Client: The target is a DUF7079 family protein from Aeromonas: MADQVTTKDLYEALSDIFIDNEVDYAHIASIARHFPLVHVEWVLFEWVAPICCTNGCSPVPPVWSGFQSELLWHDIQALLAKQKNAGLVMRFLFHLRGRCLRRVYADEWRTLSALLALE

The starting nanobody, numbered sequentially along its chain, is: QVQLVESGGGLVQAGGSLRLSCAASGNISDNYVMGWYRQTPGSQRELVATILNYAYYDAGNTNYVDSVKGRFTISGDNAKNTVYLQMSSLKPEDTAVYYCNLYNVIDGFGSYEQYWGQGTQVTVSS

The two are predicted to dock like this:
């Protein structure tokens, strides 16, 4: 189906949380509601936020412009490969980063998840 | 391509317990979400519980609808591609057909496949 929502669409929608402009949570929710909530939460904090965040959870903050979807897709695929091949030490470090990002972006998640609950 | 087989439903008195099982077979990816939904006649299917099974994170993130928190526990056995729903302190309101669901996350193309079981009846008498 040409109009089927994909996980690539989910990545792009969630990346909008990290732009410098006002975030359109209604649009993000319109995409994210097609996926299980646990998947949306995982993708946000374990795949998208590590690439797109500009806060202190990363030693080198990324610059995120919100318009380079092919770069986002490529960077997520590279991260997935790292995660699949990670030893125990790297898995622990990914876990710590994920915990940090969940604390830093808790308000953004609460806003999005409240909209998802209205369905 | 993926088949889901539920078992464990039945009739139980209020306050009792049941354990539902759902075994998945077929072409299952390394990353999937499984869960349970329930439906009463005349209503939409509602989420009960989900569990995430992604390759590098063994803890399994879970989510429950508020009405079952503290009473129901979802768990998984990755070796068998099977999930369980332990239902305790059952109430007549829990009476429904319970459906197993699997989301097969396909990493290479940013797409997914969704599968449903046939459903198993749970009836809680007062």
């Amino acid at each position: 189906m040409a109009d089927q929502v994909t996980t690539k669409d989910l990545y792009e929608a969630l990346s909008d949380i990290f732009i410098d402009n006002e975030v359109d949570y209604a649009h993000i929710a319109s995409i994210a509601r097609h996926f299980p909530l646990v998947h949306v939460e995982w993708v946000l904090f374990e795949w998208v936020a590590p690439i797109c965040c500009t806060n202190g959870c990363s030693p080198v903050p990324p610059v995120w412009s919100g318009f380079q979807s092919e770069l986002l897709w490529h960077d997520i695929q590279a991260l997935l490969a790292k995660q699949k091949n990670a030893g125990l030490v790297m898995r622990f470090l990914f876990h710590l980063r994920g915990r940090c990002l969940r604390r830093v972006y808790a308000d953004e998640w609460r806003t999005l998840s409240a909209l998802l609950a209205l369905e | 391509q993926v088949q889901l087989v539920e078992s464990g439903g039945g009739l139980v008195q209020a306050g009792g317990s049941l354990r539902l099982s759902c075994a998945a077979s077929g072409n299952i990816s390394d990353n999937y979400v499984m869960g349970w939904y329930r439906q009463t006649p005349g209503s939409q299917r509602e989420l009960v519980a989900t569990i995430l099974n992604y390759a590098y994170y063994d803890a399994g993130n879970t989510n429950y609808v508020d009405s079952v928190k503290g009473r129901f526990t979802i768990s998984g056995d990755n070796a068998k591609n099977t999930v369980y729903l332990q239902m305790s302190s059952l109430k007549p309101e829990d009476t429904a057909v319970y459906y197993c669901n699997l989301y097969n996350v396909i990493d290479g193309f940013g797409s997914y496949e969704q599968y449903w079981g046939q459903g198993t009846q749970v009836t809680v008498s007062s």

Consultant: Every structure and outcome here is a computed prediction, with no lab measurement behind it.

Client: Round 1 is N31D + V33T in the binder's CDR1. N31 has no steady contact, and V33 rests against target V38. Is the variant predicted to bind more strongly?

Consultant: No, it appears to bind more weakly, and it has no reliable placement on the target. A polar threonine may suit V38 poorly, but the new aspartate could also be responsible. The starting design remains the reference, our best so far.

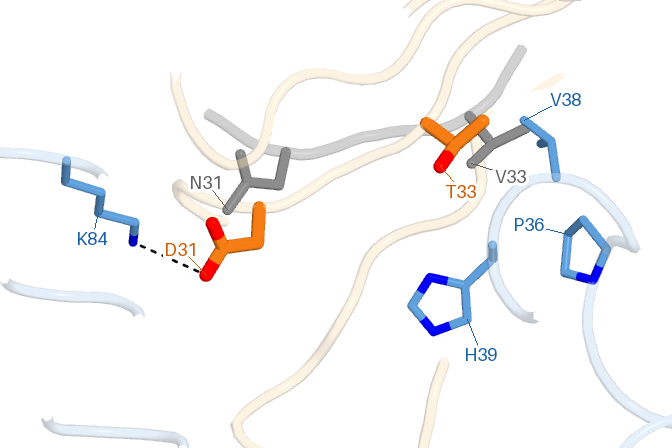
Binder mutations N31D + V33T near target P36, V38, H39 and K84, with old side chains gray, new ones orange and target residues blue. These views use one predicted model apiece and draw its polar contacts as dashes; some don't hold up in repeat predictions, and the text doesn't count them.

Client: Round 2 is Y103K in CDR3, where the tyrosine lies against target F35 and P36. Is that bad news for binding?

Consultant: Yes, the prediction is weaker binding, with no dependable pose. A flexible, charged lysine is probably a poor substitute for a flat ring on that nonpolar patch.

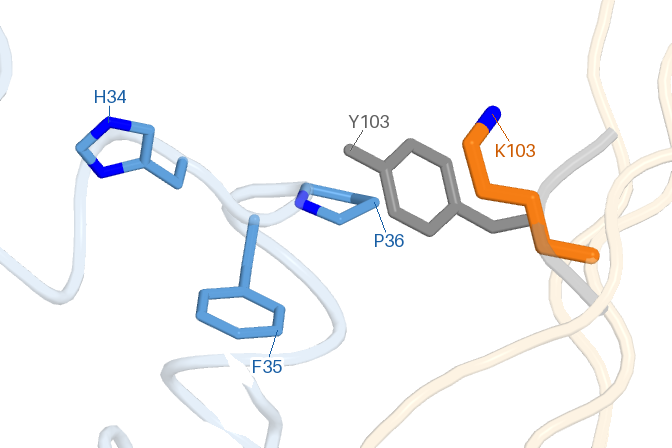
Binder Y103K beside target H34, F35 and P36.

Client: Round 3 is T50R + Y56E in CDR2. T50 grazes target V38, while Y56 contacts target W42, Q83 and F94 and hydrogen-bonds to E46. Would this hurt the grip?

Consultant: Yes, it is expected to weaken binding greatly, and the pose becomes uncertain. Arginine may crowd V38, and glutamate may be repelled by E46. The pair doesn't separate those possibilities.

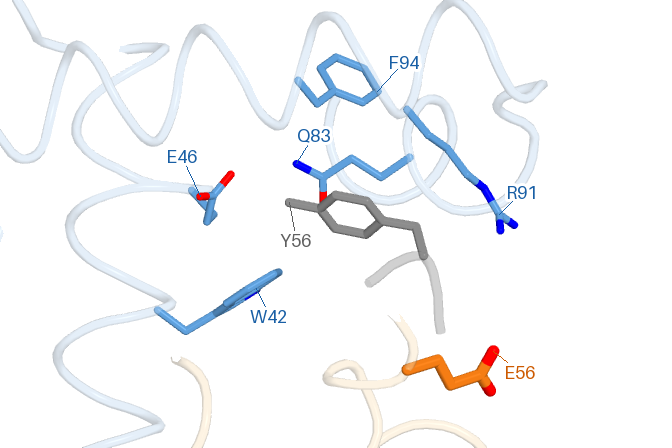
Binder Y56E overlaid on the reference pose, with target W42, E46, Q83, R91 and F94.

Client: Round 4 returns to the binder's Y103, over target F35 and P36. Would it bind better or worse after Y103W?

Consultant: Neither, predicted binding is similar, so the reference stands. Tryptophan keeps target P36 and trades F35 for H34. Elsewhere, binder Y56 leaves target W42, E46 and Q83 and meets K84. A larger ring seems tolerable on this patch without offering an advantage.

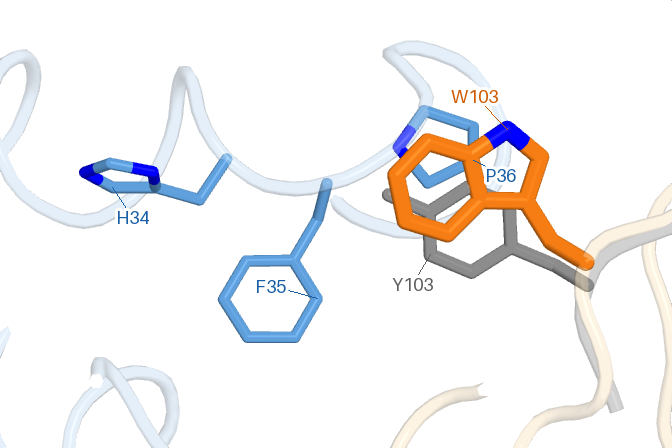
Binder Y103W with target H34, F35 and P36.

Client: Round 5 is S111E in CDR3, where the serine only brushes target T7. Is stronger binding predicted?

Consultant: No, it appears comparable, and the mutation isn't kept. The backbone of E111 hydrogen-bonds to T7, and binder F109 reaches target W73. However, binder G110 loses its backbone-to-backbone bond with T7, and binder Y54 no longer nestles against target H39. The gains and losses may simply cancel.

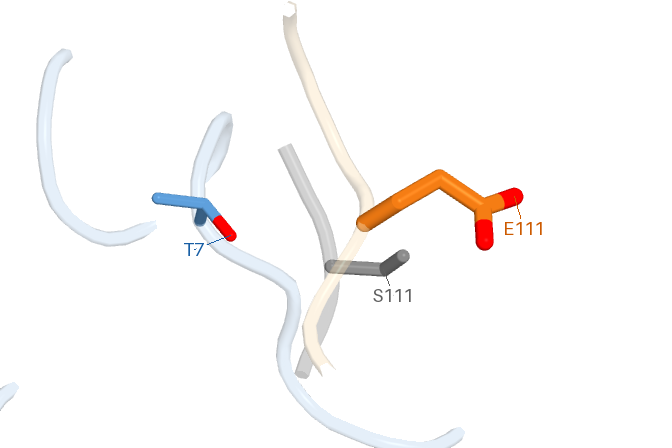
Binder S111E next to target T7.

Client: Round 6 is Y56G + G110S. Binder Y56 touches target W42, E46, Q83 and F94, and binder G110 hydrogen-bonds to target T7 through its backbone. Is this bad news?

Consultant: No, neither good nor bad in the prediction, so the reference stays. G56 only skims target Q83 and R91, and S110 hardly reaches T7. Binder S111 picks up target Q4, while binder V33 loses target V38. The contacts don't explain why so much can go at no apparent cost, but the Y56 ring looks dispensable, at least in this pair.

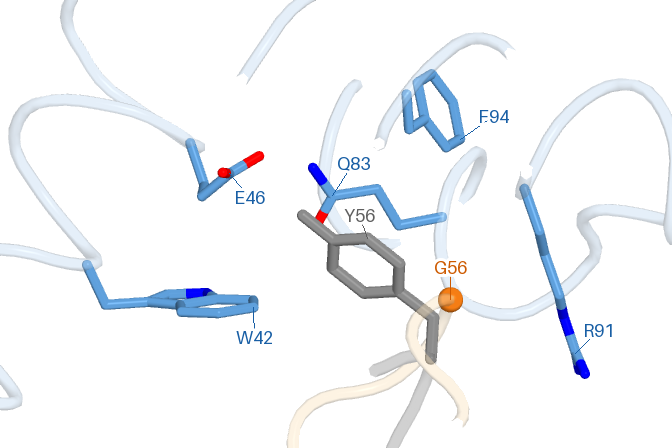
Binder Y56G with target W42, E46, Q83, R91 and F94.

Client: Round 7 is Y103R + Y112W in CDR3. Both tyrosines touch target F35, and Y103 also touches P36. Would the grip suffer?

Consultant: Yes, binding is predicted to weaken, and no trustworthy pose emerges. Arginine at 103 echoes the lysine result, suggesting that this patch dislikes positive charge, though the bulkier W112 may contribute.

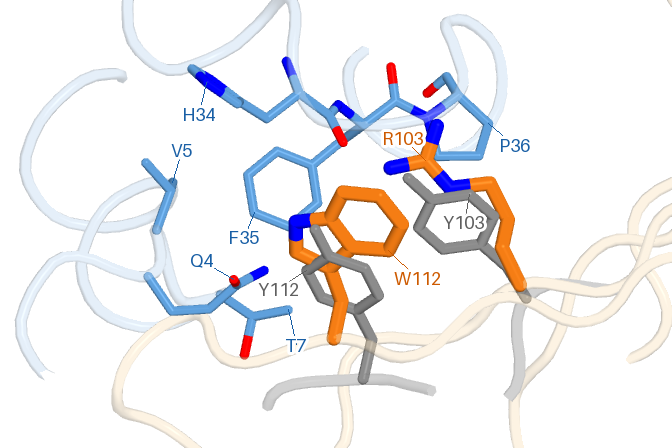
Binder Y103R + Y112W overlaid on the reference pose, with target Q4, V5, T7, H34, F35 and P36.

Client: Round 8 is Y54R + Y112R. In CDR2, Y54 sits against target H39, W42 and W47 and hydrogen-bonds to H39. Binder Y112 leans on target F35. Better or worse?

Consultant: Much worse, by the prediction, with no settled placement. Both mutations replace a ring with a charged chain beside aromatic target residues. Either could plausibly cause the loss.

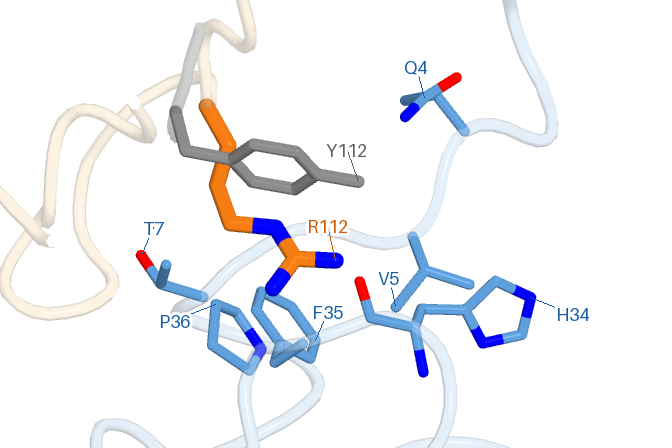
Binder Y112R overlaid on the reference pose, with target Q4, V5, T7, H34, F35 and P36.

Client: Round 9 is Y54E alone, changing the binder tyrosine that meets target H39, W42 and W47. Is it predicted to bind more strongly?

Consultant: No, it appears to bind far more weakly, and its pose is unresolved. This time position 54 is isolated. The target's tryptophans probably favor a broad ring over a charged group that is costly to bury, which also fits the arginine variant.

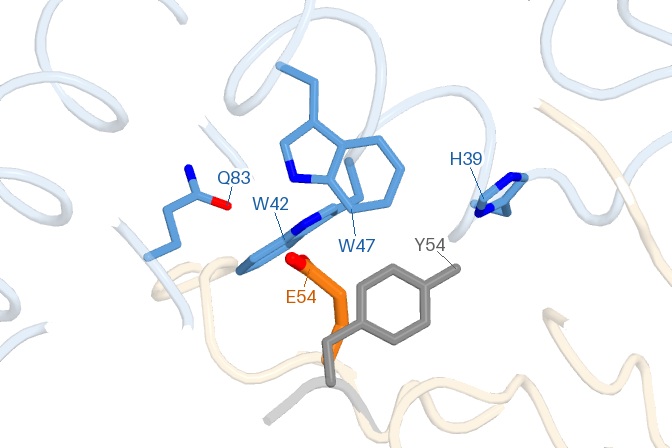
Binder Y54E overlaid on the reference pose, with target H39, W42, W47 and Q83.

Client: Round 10 is L52V + Y112L. L52, in CDR2, contacts target V38 and W42, and binder Y112 contacts target F35. Is that bad news?

Consultant: Yes, computed binding falls, and the pose is unreliable. Both replacements are hydrophobic but smaller, so reach and shape may matter as well as greasiness. Neither can be blamed individually.

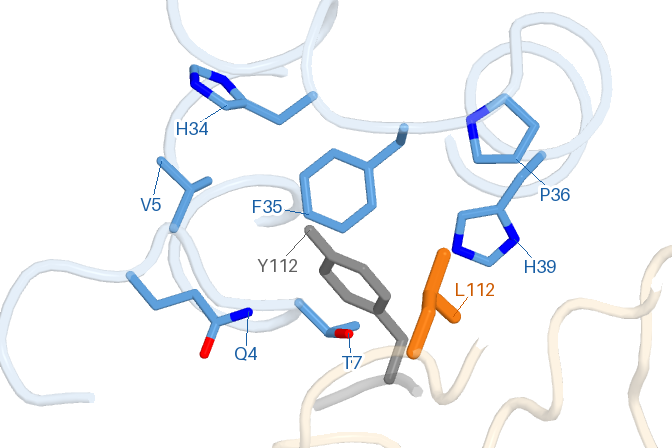
Binder Y112L with target Q4, V5, T7, H34, F35, P36 and H39.

Client: Round 11 is Q114Y in CDR3, where the glutamine has no lasting target contact. Would it hurt the grip?

Consultant: No, it is predicted to improve it. Y114 lies against target P36 and hydrogen-bonds to the backbone of target H34. Binder Y103 also gains target H39, while binder Y112 meets target Q4 and bonds to the V5 backbone. Tyrosine likely extends the interface by offering both a ring for the proline and a hydroxyl for the backbone. This variant becomes the reference.

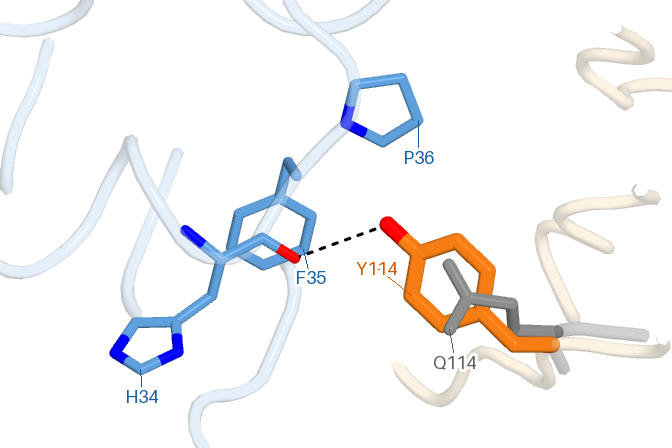
Binder Q114Y beside target H34, F35 and P36.

Client: Round 12 is L52W, at the binder leucine touching target V38 and W42. Would the new reference bind better or worse?

Consultant: Far worse is the prediction, with no credible pose. Tryptophan is probably too large for the space. Together with the paired valine result, this suggests that leucine is about the right size.

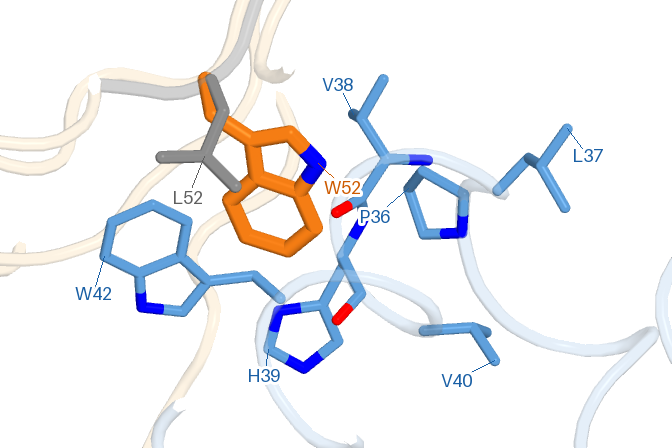
Binder L52W overlaid on the reference pose, with target P36, L37, V38, H39, V40 and W42.

Client: Round 13 is T50L, at the binder threonine that just grazes target V38. Is stronger binding predicted?

Consultant: No, it appears weaker. Leucine does make fuller contact with V38, but binder Y54 stops resting on target H39, and binder Y56 loses target F94. Extra bulk here may nudge CDR2 out of place, as the earlier arginine might have done.

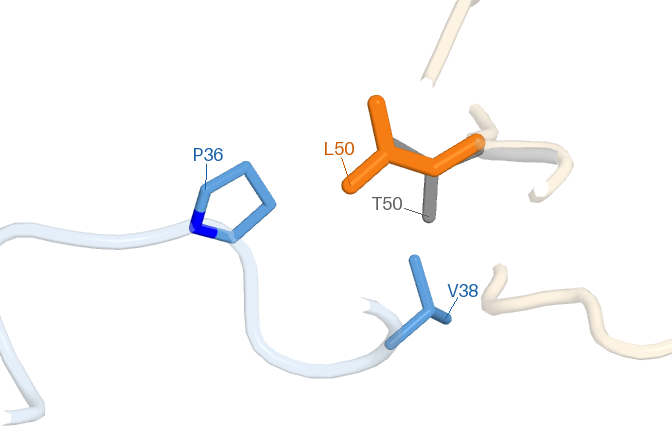
Binder T50L near target P36 and V38.

Client: Round 14 is Y103F. The binder's tyrosine now touches target F35, P36 and H39. Is losing its hydroxyl bad news?

Consultant: No, it's very good news: predicted binding rises greatly, and this becomes the reference. F103 keeps the same partners, and binder Y112 stops resting on target Q4, so the contacts alone don't explain the gain. The hydroxyl may have been costly to bury. A compact, nonpolar ring would fit the results with lysine, arginine and tryptophan too.

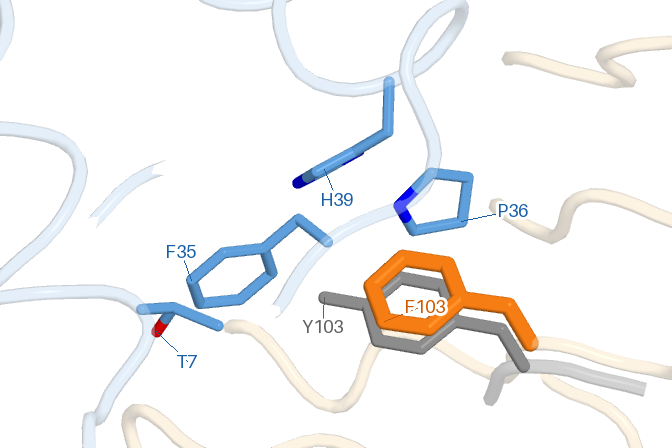
Binder Y103F with target T7, F35, P36 and H39.

Client: Round 15 is V105R in CDR3. In the current reference, the valine makes only glancing contact with target H39. Would the grip suffer?

Consultant: Yes, binding is expected to weaken, so V105 stays. Arginine hydrogen-bonds to target Y11 and lies along target W47, while binder Y57 loses target H95. The new contacts may not repay the cost of drawing a charge out of water into aromatic surroundings.

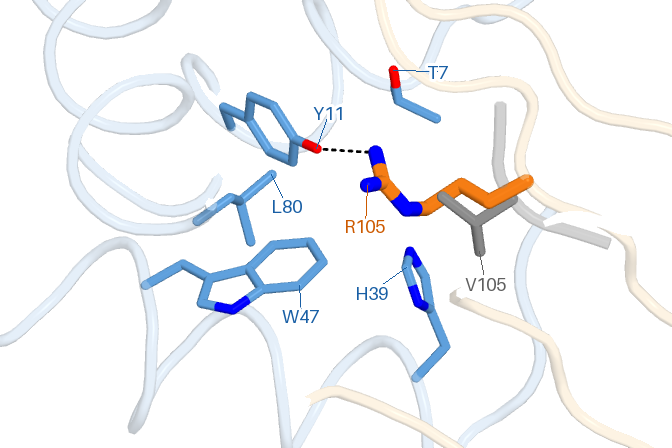
Binder V105R with target T7, Y11, H39, W47 and L80.

Client: Round 16 is N31L + G110E. Binder N31 now brushes target W47, and binder G110 holds target T7 through backbone hydrogen bonds. Better or worse?

Consultant: Much better in the prediction, and both mutations are kept. L31 settles against target H39 and W47. E110 retains a backbone bond to T7, touches target K8 and W73, and forms a salt bridge with K8.

Elsewhere, binder Y54 leaves target H39 to touch and hydrogen-bond with Q83. Binder Y56 gains target K84, while binder D30 loses its salt bridge to that lysine. Covering an aromatic patch and pairing opposite charges could both help, but neither mutation is tried alone.

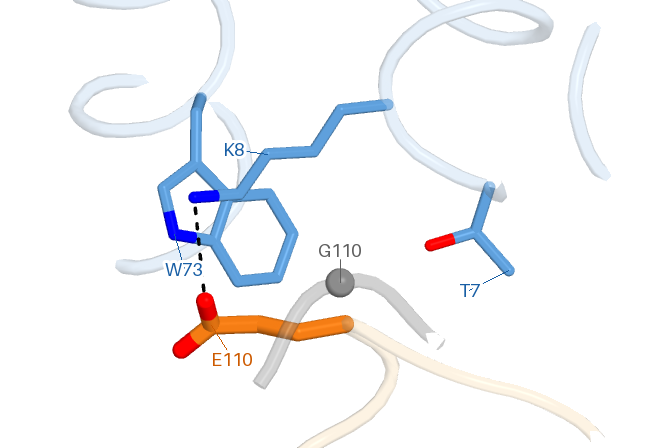
Binder G110E with target T7, K8 and W73.

Client: Which design is best overall?

Consultant: The one carrying N31L + Y103F + G110E + Q114Y, which has a confidently modelled interface and is predicted to bind far better than the start: QVQLVESGGGLVQAGGSLRLSCAASGNISDLYVMGWYRQTPGSQRELVATILNYAYYDAGNTNYVDSVKGRFTISGDNAKNTVYLQMSSLKPEDTAVYYCNLFNVIDGFESYEYYWGQGTQVTVSS

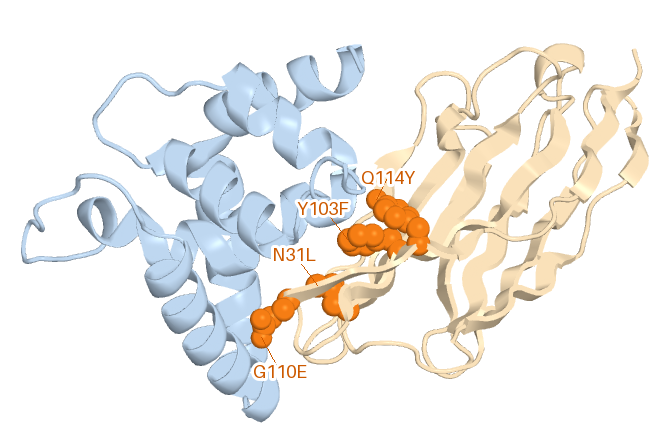
The final complex, with the target pale blue, the binder pale orange and side chains that differ from the start as orange spheres.

Client: What does this target want from a binder?

Consultant: The predictions favor well-fitted nonpolar side chains over its central patch, with polar partners around it. Against target F35, P36 and H39, they prefer phenylalanine at binder 103. Beside it, tyrosine at binder 114 covers target P36 and bonds to the H34 backbone. Against target V38, W42 and W47, they favor keeping the binder's L52 and Y54.

As a pair, leucine at binder 31 and glutamate at 110 are also favored, facing target H39 and W47, and target K8, respectively. Binder V33 and Y112 are sensible to keep, though they only ever change alongside another residue. Binder Y57 and F109 make broad contacts but remain untested, while positions 56 and 111 seem more forgiving.

The predictions argue against extra bulk at binder 50 and 52, and against the charged replacements tried at 54, 103 and 105. Charge looks most promising where the target offers an opposite one, as K8 does.